A tryptophan on one helix of the target, a short-chain dehydrogenase from an Actinomycetes bacterium, offers its broad indole ring to several side chains of a nanobody binder. Around it lie charged residues, nonpolar patches and a second tryptophan. All structures and effects on binding described here are inferred by computation, not observed in experiments.

Target sequence: MPTLLTFGARNVGRVLARELARDGWNSAGVARMQMTGGSARRGMPTRGPWAAAAFATRALTQSVAAELRERNVHVALVIVDAIIESEKTADWLKGDPAEKSASMEEIARAIAYLHAQSPRAWTHELQLTPALETWVP

Starting nanobody: QVQLVESGGGLVQAGGSLRLSCGASGTIDYIDKRGWYRQASGKQRELVASIWSDGLPTYADSVKGRFTISRDNAKNTVYLQMNSLKPEDTAVYYCKALSYSDMDIYDYWGQGTQVTVSS

Modelled complex:
Amino acid sequence: MPTLLTFGARNVGRVLARELARDGWNSAGVARMQMTGGSARRGMPTRGPWAAAAFATRALTQSVAAELRERNVHVALVIVDAIIESEKTADWLKGDPAEKSASMEEIARAIAYLHAQSPRAWTHELQLTPALETWVP
Amino acid sequence: QVQLVESGGGLVQAGGSLRLSCGASGTIDYIDKRGWYRQASGKQRELVASIWSDGLPTYADSVKGRFTISRDNAKNTVYLQMNSLKPEDTAVYYCKALSYSDMDIYDYWGQGTQVTVSS
Repeated sequence: MPTLLTFGARNVGRVLARELARDGWNSAGVARMQMTGGSARRGMPTRGPWAAAAFATRALTQSVAAELRERNVHVALVIVDAIIESEKTADWLKGDPAEKSASMEEIARAIAYLHAQSPRAWTHELQLTPALETWVP
Repeated sequence: QVQLVESGGGLVQAGGSLRLSCGASGTIDYIDKRGWYRQASGKQRELVASIWSDGLPTYADSVKGRFTISRDNAKNTVYLQMNSLKPEDTAVYYCKALSYSDMDIYDYWGQGTQVTVSS
């Protein structure tokens, strides 16, 4: 059965793969999940190059999804519109409310949901935004 | 690359006030968070206060009610207003900045500014 293949920031993709493995997932399969940040939905002041790259990733993910649909492969874009809690960000997030950052565990749960979807209800884009993030599309 | 420049340090008597400034320049995209850290002689560096780009602040317990962190978006500058200073606040104060892009994190440190509180 399909298993997650992540594209995006290499460090986040590796950590996410470990969380999915802890839940009994494996990385071999036919589903493809592309990850990106909130810049895929908006251009903010001074973030034009980041937004351009993220919008390009979004467009490419759509093209790949259309191509692989005929092979019964579910391709989805997961937009994580937040700083993600990890070993690298822990010092920065110390003292902040938990709802200011995204959880790797919650992201993994969302991806597992996408993977389990029937072809009658494939999600293409899913945005995850912590409650205290001040921007919502 | 981000360059952070602290200013406003100096010598002050206990009970006095200082205002630190952290200006940011260079090839900067967006700075998501800035914080002030301090290091007293022979001690580890500790967080004093931080502020997100949307204005959400965090303070160490030892400075709550005495210190206020704020930002001026037009000047790309973050301030630390330090009131009711105590000798225990004597330290080198460093500005740190976080830029988060595509789930990667980039951070930058300033050179530090000395704050000395005489008893």

Residues are numbered sequentially along each chain, without an antibody numbering scheme. Each design mutates the running best, initially the starting nanobody, and is compared with it.

## Design 1: W52M/A97I

The binder's Trp52, in CDR2, lies against target Ile83, Leu93, Asp96 and Lys100 and hydrogen bonds to Asp96. Its Ala97, in CDR3, only grazes target Trp92. With W52M/A97I, the design ranks far worse, and no reliable binding arrangement is predicted. Losing the indole is a plausible cause, though the bulkier isoleucine may contribute.

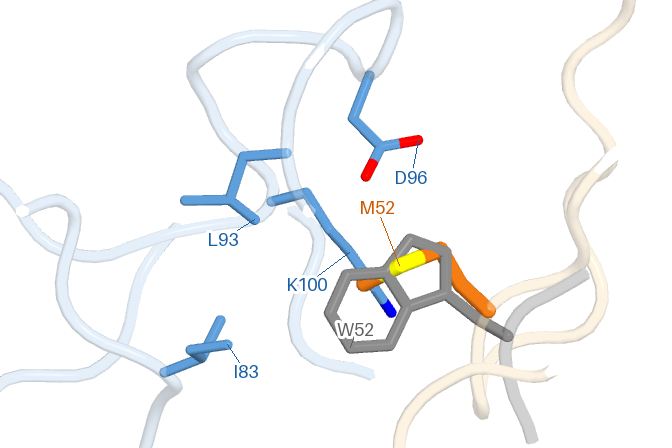
W52M, overlaid on the earlier design's pose, with the old side chain gray, the new one orange, and target Ile83, Leu93, Asp96 and Lys100 blue. Each close-up shows one of several predicted models, with close polar atoms joined by dashes; the text goes by what most predictions agree on, which may be fewer bonds.

## Design 2: M103F/D104Y

In CDR3, Met103 touches target Ala9, Val12, Met35, Thr36 and Ile84, while Asp104 has no lasting contact. M103F/D104Y ranks better and becomes the running best. Phe103 trades target Val12 for Val80, Tyr104 stays off the target, and binder Asp107 gains a hydrogen bond to target Trp92. The ring probably fills this largely nonpolar patch better, though the mutations share the credit.

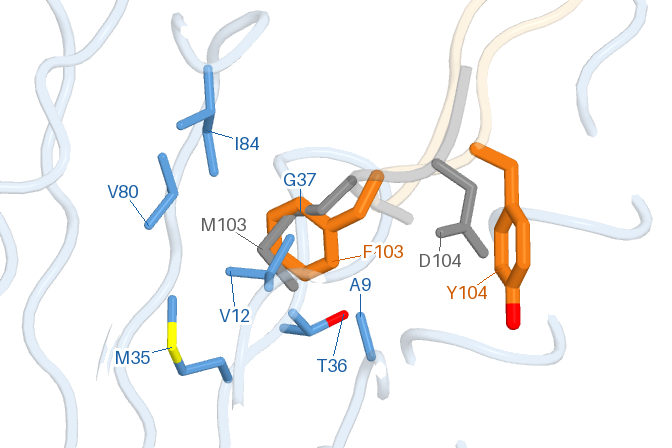
M103F/D104Y with target Ala9, Met35, Thr36, Val80 and Ile84.

## Design 3: L56I/D107S

Leu56 of CDR2 rests against target Pro97 and Lys100, and Asp107 of CDR3 hydrogen bonds to target Trp92. Together, L56I/D107S rank worse. Ile56 exchanges target Pro97 for Leu132, and the shorter Ser107 touches Trp92 without the hydrogen bond. Either loss could be responsible.

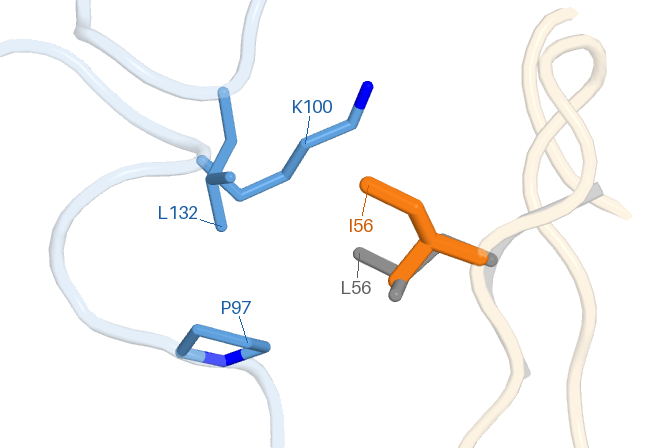
L56I with target Pro97, Lys100 and Leu132.

## Design 4: L56F/S101N

L56F/S101N changes the same leucine along with CDR3's Ser101, which touches target Trp50. The ranking is about level, so the running best stands. Phe56 keeps the leucine's partners and adds target Leu132, while Asn101 adds target Arg47 and a hydrogen bond to Ser39. Extra contacts need not improve predicted binding.

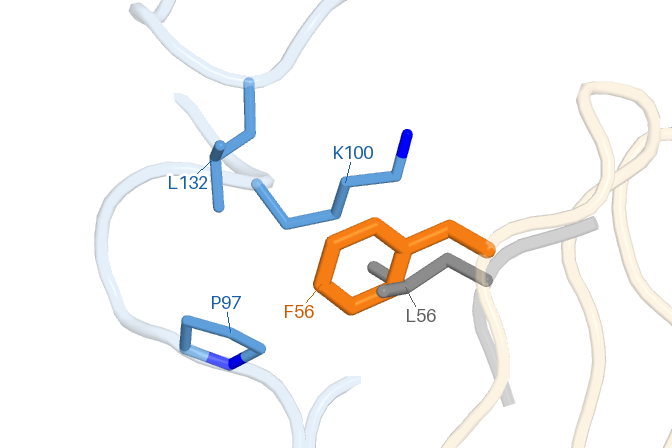
L56F with target Pro97, Lys100 and Leu132.

## Design 5: Y30D/F103V

Tyr30 of CDR1 lies against target Met44 and Arg47, its backbone hydrogen bonding to Thr46 and Arg47. Binder Phe103 occupies the nonpolar patch. Replacing both rings through Y30D/F103V gives a design that ranks worse. Asp30 keeps only a contact with target Arg47, and Val103 reaches just Ala9 and Val12. Both smaller side chains probably leave surface uncovered.

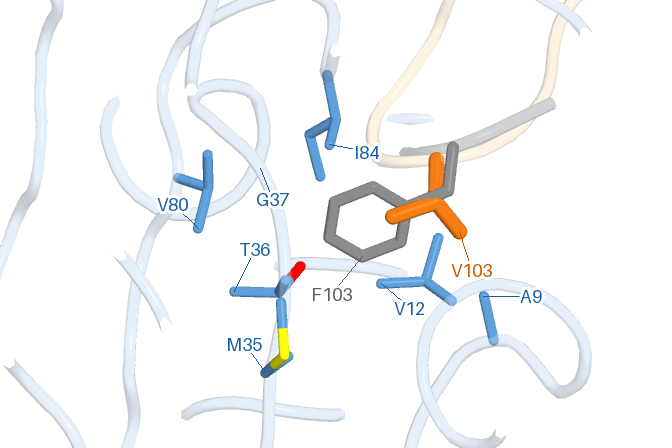
F103V with target Ala9, Val12, Met35, Thr36, Val80 and Ile84.

## Design 6: T58L/Y100V

CDR2's Thr58 touches target Gly95 and hydrogen bonds to Asp96. CDR3's Tyr100 meets target Ala82 and Ile83, with a backbone hydrogen bond to Arg47. T58L/Y100V ranks far worse. Both hydrogen bonds disappear, Val100 retains only Ile83, and binder Phe103 loses target Thr36 and Ile84. Leucine lacks the hydroxyl that suited Asp96, and valine may let CDR3 shift.

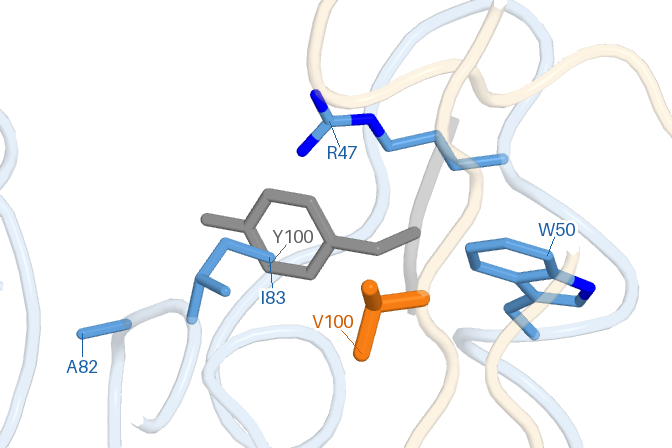
Y100V with target Arg47, Trp50, Ala82 and Ile83.

## Design 7: F103L/I105R

F103L/I105R alters the ring in the nonpolar patch and CDR3's Ile105, which touches target Thr89. The result ranks worse. Leu103 keeps only target Met35 and Thr36, and binder Asp107 loses its close fit with target Trp92. New hydrogen bonds, from Arg105 to the target's Lys88 backbone and from binder Tyr37 to target Asp91, apparently fail to compensate.

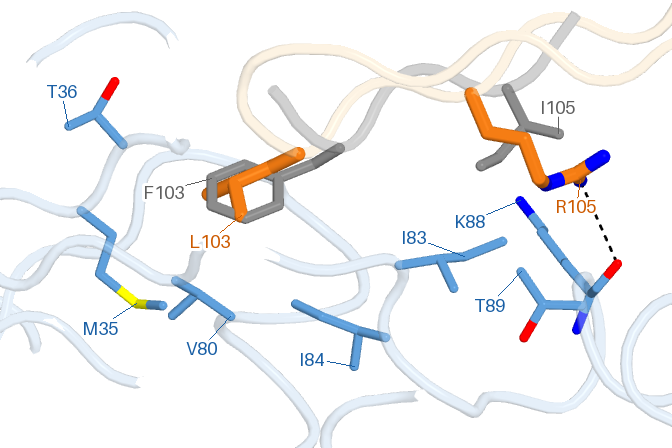
F103L/I105R with target Met35, Thr36, Val80, Ile84, Lys88 and Thr89.

## Design 8: W52Q/I105V

Binder Trp52 spans target Ile83, Leu93, Asp96 and Lys100, and binder Ile105 meets target Thr89. After W52Q/I105V, the design ranks far worse and cannot be placed reliably on the target. Glutamine can donate a hydrogen bond but lacks a broad nonpolar face, a likely cause, although the valine's effect is not separated.

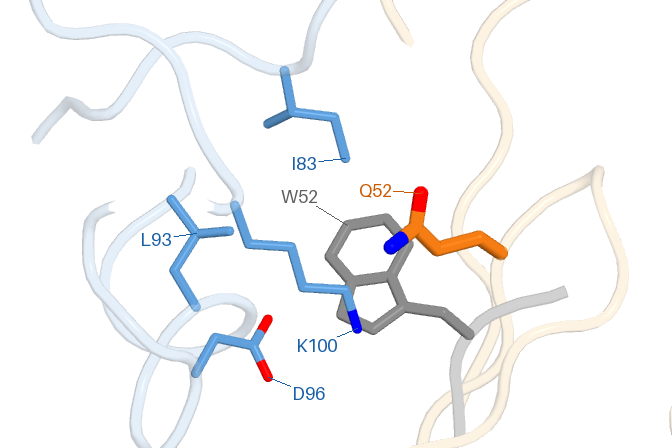
W52Q with target Ile83, Leu93, Asp96 and Lys100.

## Design 9: F103L

Here F103L alone replaces the ring that touches target Ala9, Met35, Thr36, Val80 and Ile84. It ranks worse. Leu103 holds only Met35, and binder Asp107 loses its hydrogen bond to target Trp92, despite new contacts elsewhere. Hydrophobicity seems insufficient here without phenylalanine's size and flat shape.

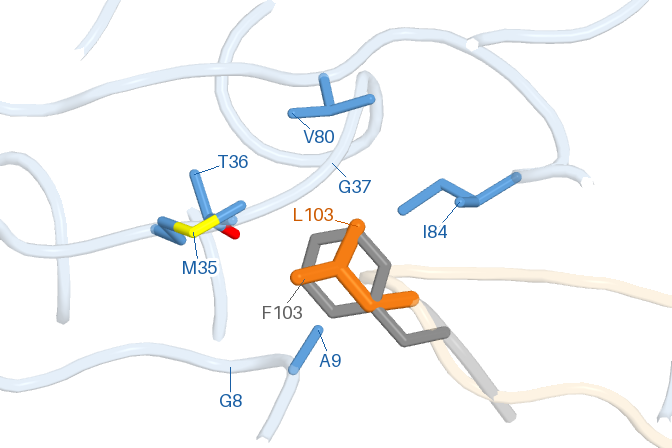
F103L with target Ala9, Met35, Thr36, Val80 and Ile84.

## Design 10: K96R/S99V

In CDR3, Lys96 lies against target Trp92, and Ser99 brushes target Arg47. K96R/S99V ranks better and is carried forward. Arg96 keeps Trp92 and adds a salt bridge to target Asp91, while binder Val99 and Tyr106 meet target Trp50. Arginine's long side chain and flat charged tip plausibly suit an acid beside an aromatic ring, though valine may also help.

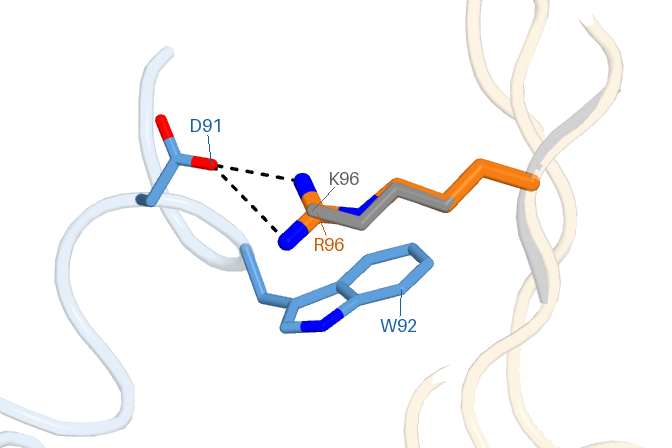
K96R with target Asp91 and Trp92.

## Design 11: D54S/D102V

CDR2's Asp54 forms a salt bridge with target Lys100 and touches Thr134. CDR3's Asp102 touches target Gly37 and hydrogen bonds to Ser39's side chain and backbone. Removing both acids with D54S/D102V yields a design that ranks worse. Ser54 only skims its partners, and Val102 meets target Thr36 and Gly37 without hydrogen bonding. The lost polar pairings are the likely cost.

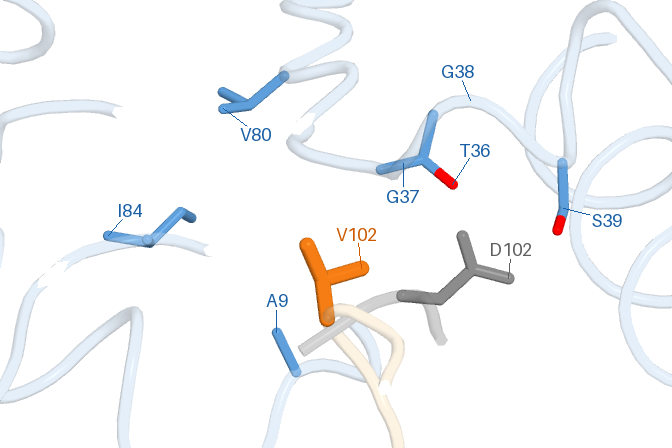
D102V with target Thr36, Gly37, Gly38 and Ser39.

## Design 12: W52D

W52D puts an acid in place of the indole that contacts target Ile83, Leu93, Asp96 and Lys100. On its own, it ranks far worse. Asp52 forms a salt bridge with Lys100 but loses the other contacts, and binder Leu56 and Thr58 lose interactions too. As with methionine and glutamine, the missing ring probably leaves CDR2 poorly anchored.

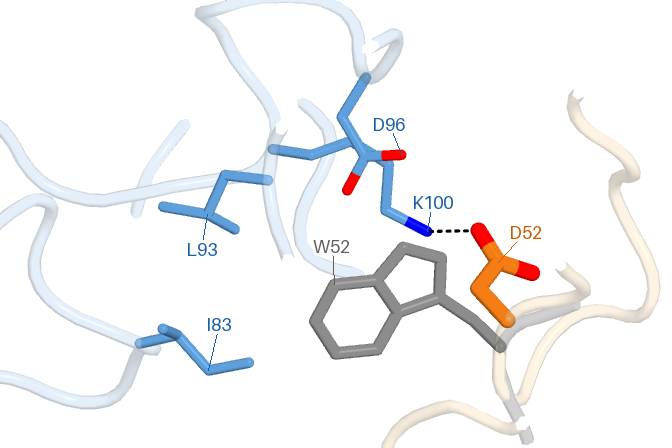
W52D with target Ile83, Leu93, Asp96 and Lys100.

## Design 13: S101P

Binder Ser101 now hydrogen bonds to target Ser39 as well as touching Trp50. S101P ranks better and takes over as the running best. Pro101 gives up that bond and nestles against target Arg47 and Trp50. Binder Asp102 gains a hydrogen bond to the target's Gly38 backbone, while binder Tyr100 loses its bond to Arg47. Asparagine made similar gains in design 4 without benefit, so proline may help by stiffening the loop.

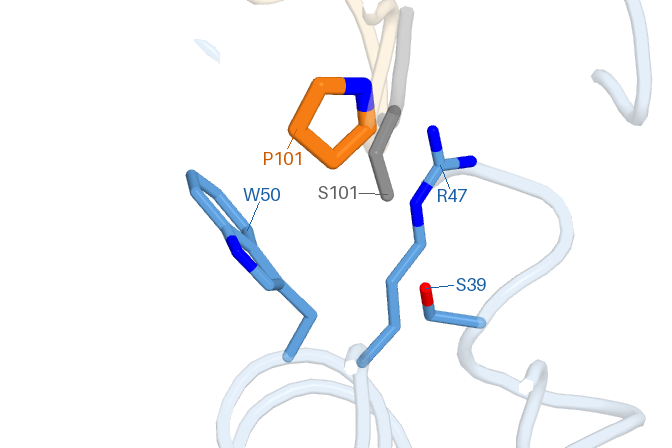
S101P with target Ser39, Arg47 and Trp50.

## Design 14: K33Y/L56F

CDR1's Lys33 lies along target Trp92, hydrogen bonds to its backbone and forms a salt bridge with target Asp96. Binder Leu56 touches target Pro97 and Lys100. The K33Y/L56F pair ranks far worse. Tyr33 still touches Trp92 but loses both polar interactions, whereas Phe56 keeps its partners. Since L56F was tolerated in design 4, the missing lysine is the likelier cause.

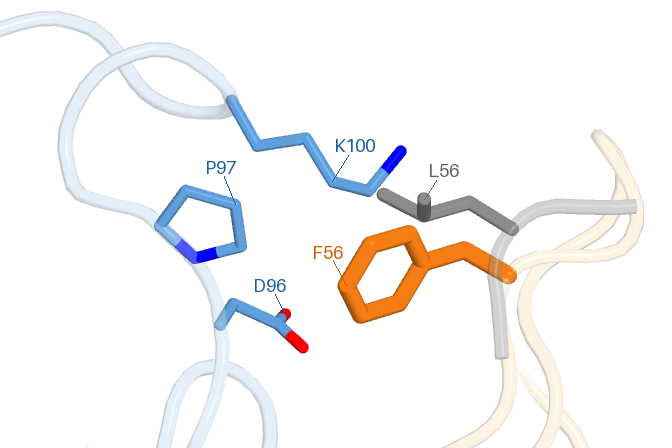
L56F with target Asp96, Pro97 and Lys100.

## Design 15: R96K/P101S

R96K/P101S restores two starting residues, replacing the arginine beside target Asp91 and Trp92 and the proline against target Arg47 and Trp50. This design ranks far worse. Ser101 regains its hydrogen bond to target Ser39, but Lys96 makes no salt bridge with Asp91. The drop seems larger than proline's gain alone, suggesting that the arginine also matters.

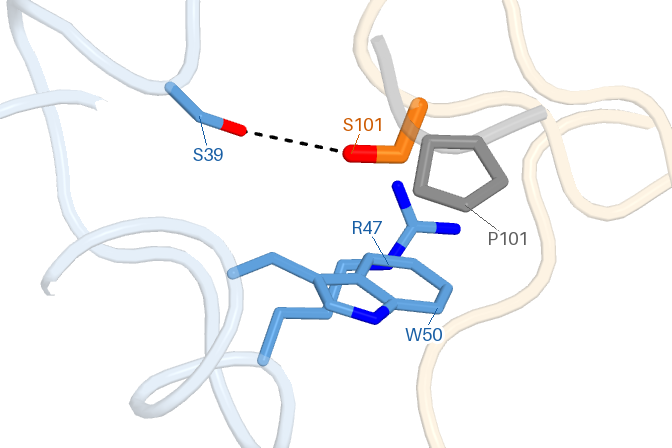
P101S with target Ser39, Arg47 and Trp50.

## Design 16: D102H

Binder Asp102 touches target Gly37 and hydrogen bonds to Ser39 and the Gly38 backbone. With D102H, the design ranks worse. His102 instead meets target Trp50 and Ala54, hydrogen bonding to Trp50's backbone. Like valine, it abandons Ser39, suggesting that a compact carboxylate best suits this glycine-rich stretch.

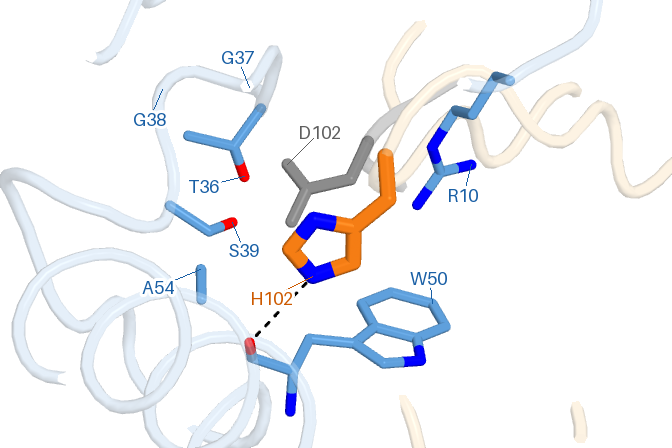
D102H with target Gly37, Gly38, Ser39, Trp50 and Ala54.

## Design 17: D29E

D29E lengthens a CDR1 acid that makes only glancing contact with target Thr46. The ranking is essentially unchanged, and the running best stays. Glu29 is just as loosely engaged, which probably explains the indifference.

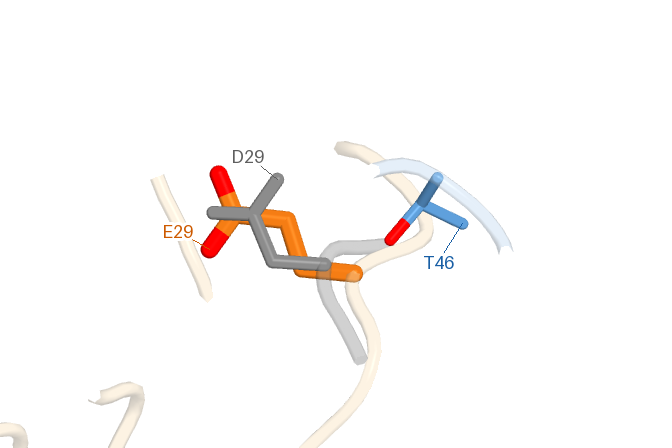
D29E with target Thr46.

## What the target wants

The overall best is design 13, carrying K96R/S99V/S101P/M103F/D104Y. It ranks far better than the starting nanobody and has a confidently predicted interface.

Final sequence: QVQLVESGGGLVQAGGSLRLSCGASGTIDYIDKRGWYRQASGKQRELVASIWSDGLPTYADSVKGRFTISRDNAKNTVYLQMNSLKPEDTAVYYCRALVYPDFYIYDYWGQGTQVTVSS

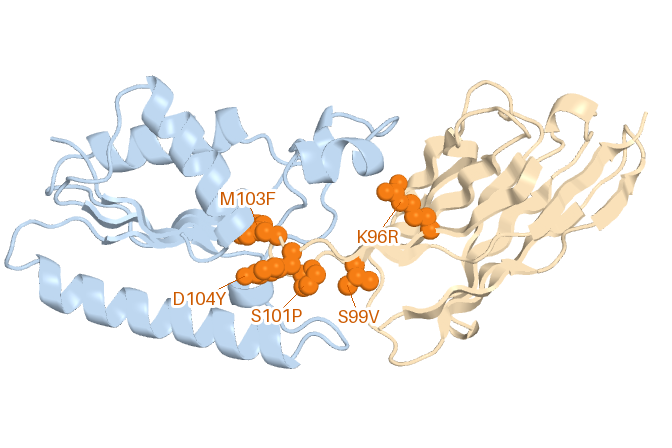
The final complex, with the target pale blue, the binder pale orange, and side chains that differ from the start as orange spheres.

The predictions favor two aromatic anchors on the binder: Trp52 against target Ile83, Leu93, Asp96 and Lys100, and Phe103 in the patch around target Met35, Val80 and Ile84. They also favor binder Pro101 beside target Arg47 and Trp50, and binder Asp102 hydrogen bonding to target Gly38 and Ser39.

Evidence from paired mutations supports positive side chains around target Trp92, with binder Lys33 reaching target Asp96 and binder Arg96 reaching target Asp91. More tentatively, it supports keeping the binder's rings at 30 and 100, its hydroxyl at 58, and its acids at 54 and 107. Binder position 29 accepts either acid, and 56 appears to accept leucine or phenylalanine.

The predictions argue against shrinking the aromatic anchors or removing well-matched charges and hydrogen-bonding groups, even when the replacement finds a new contact.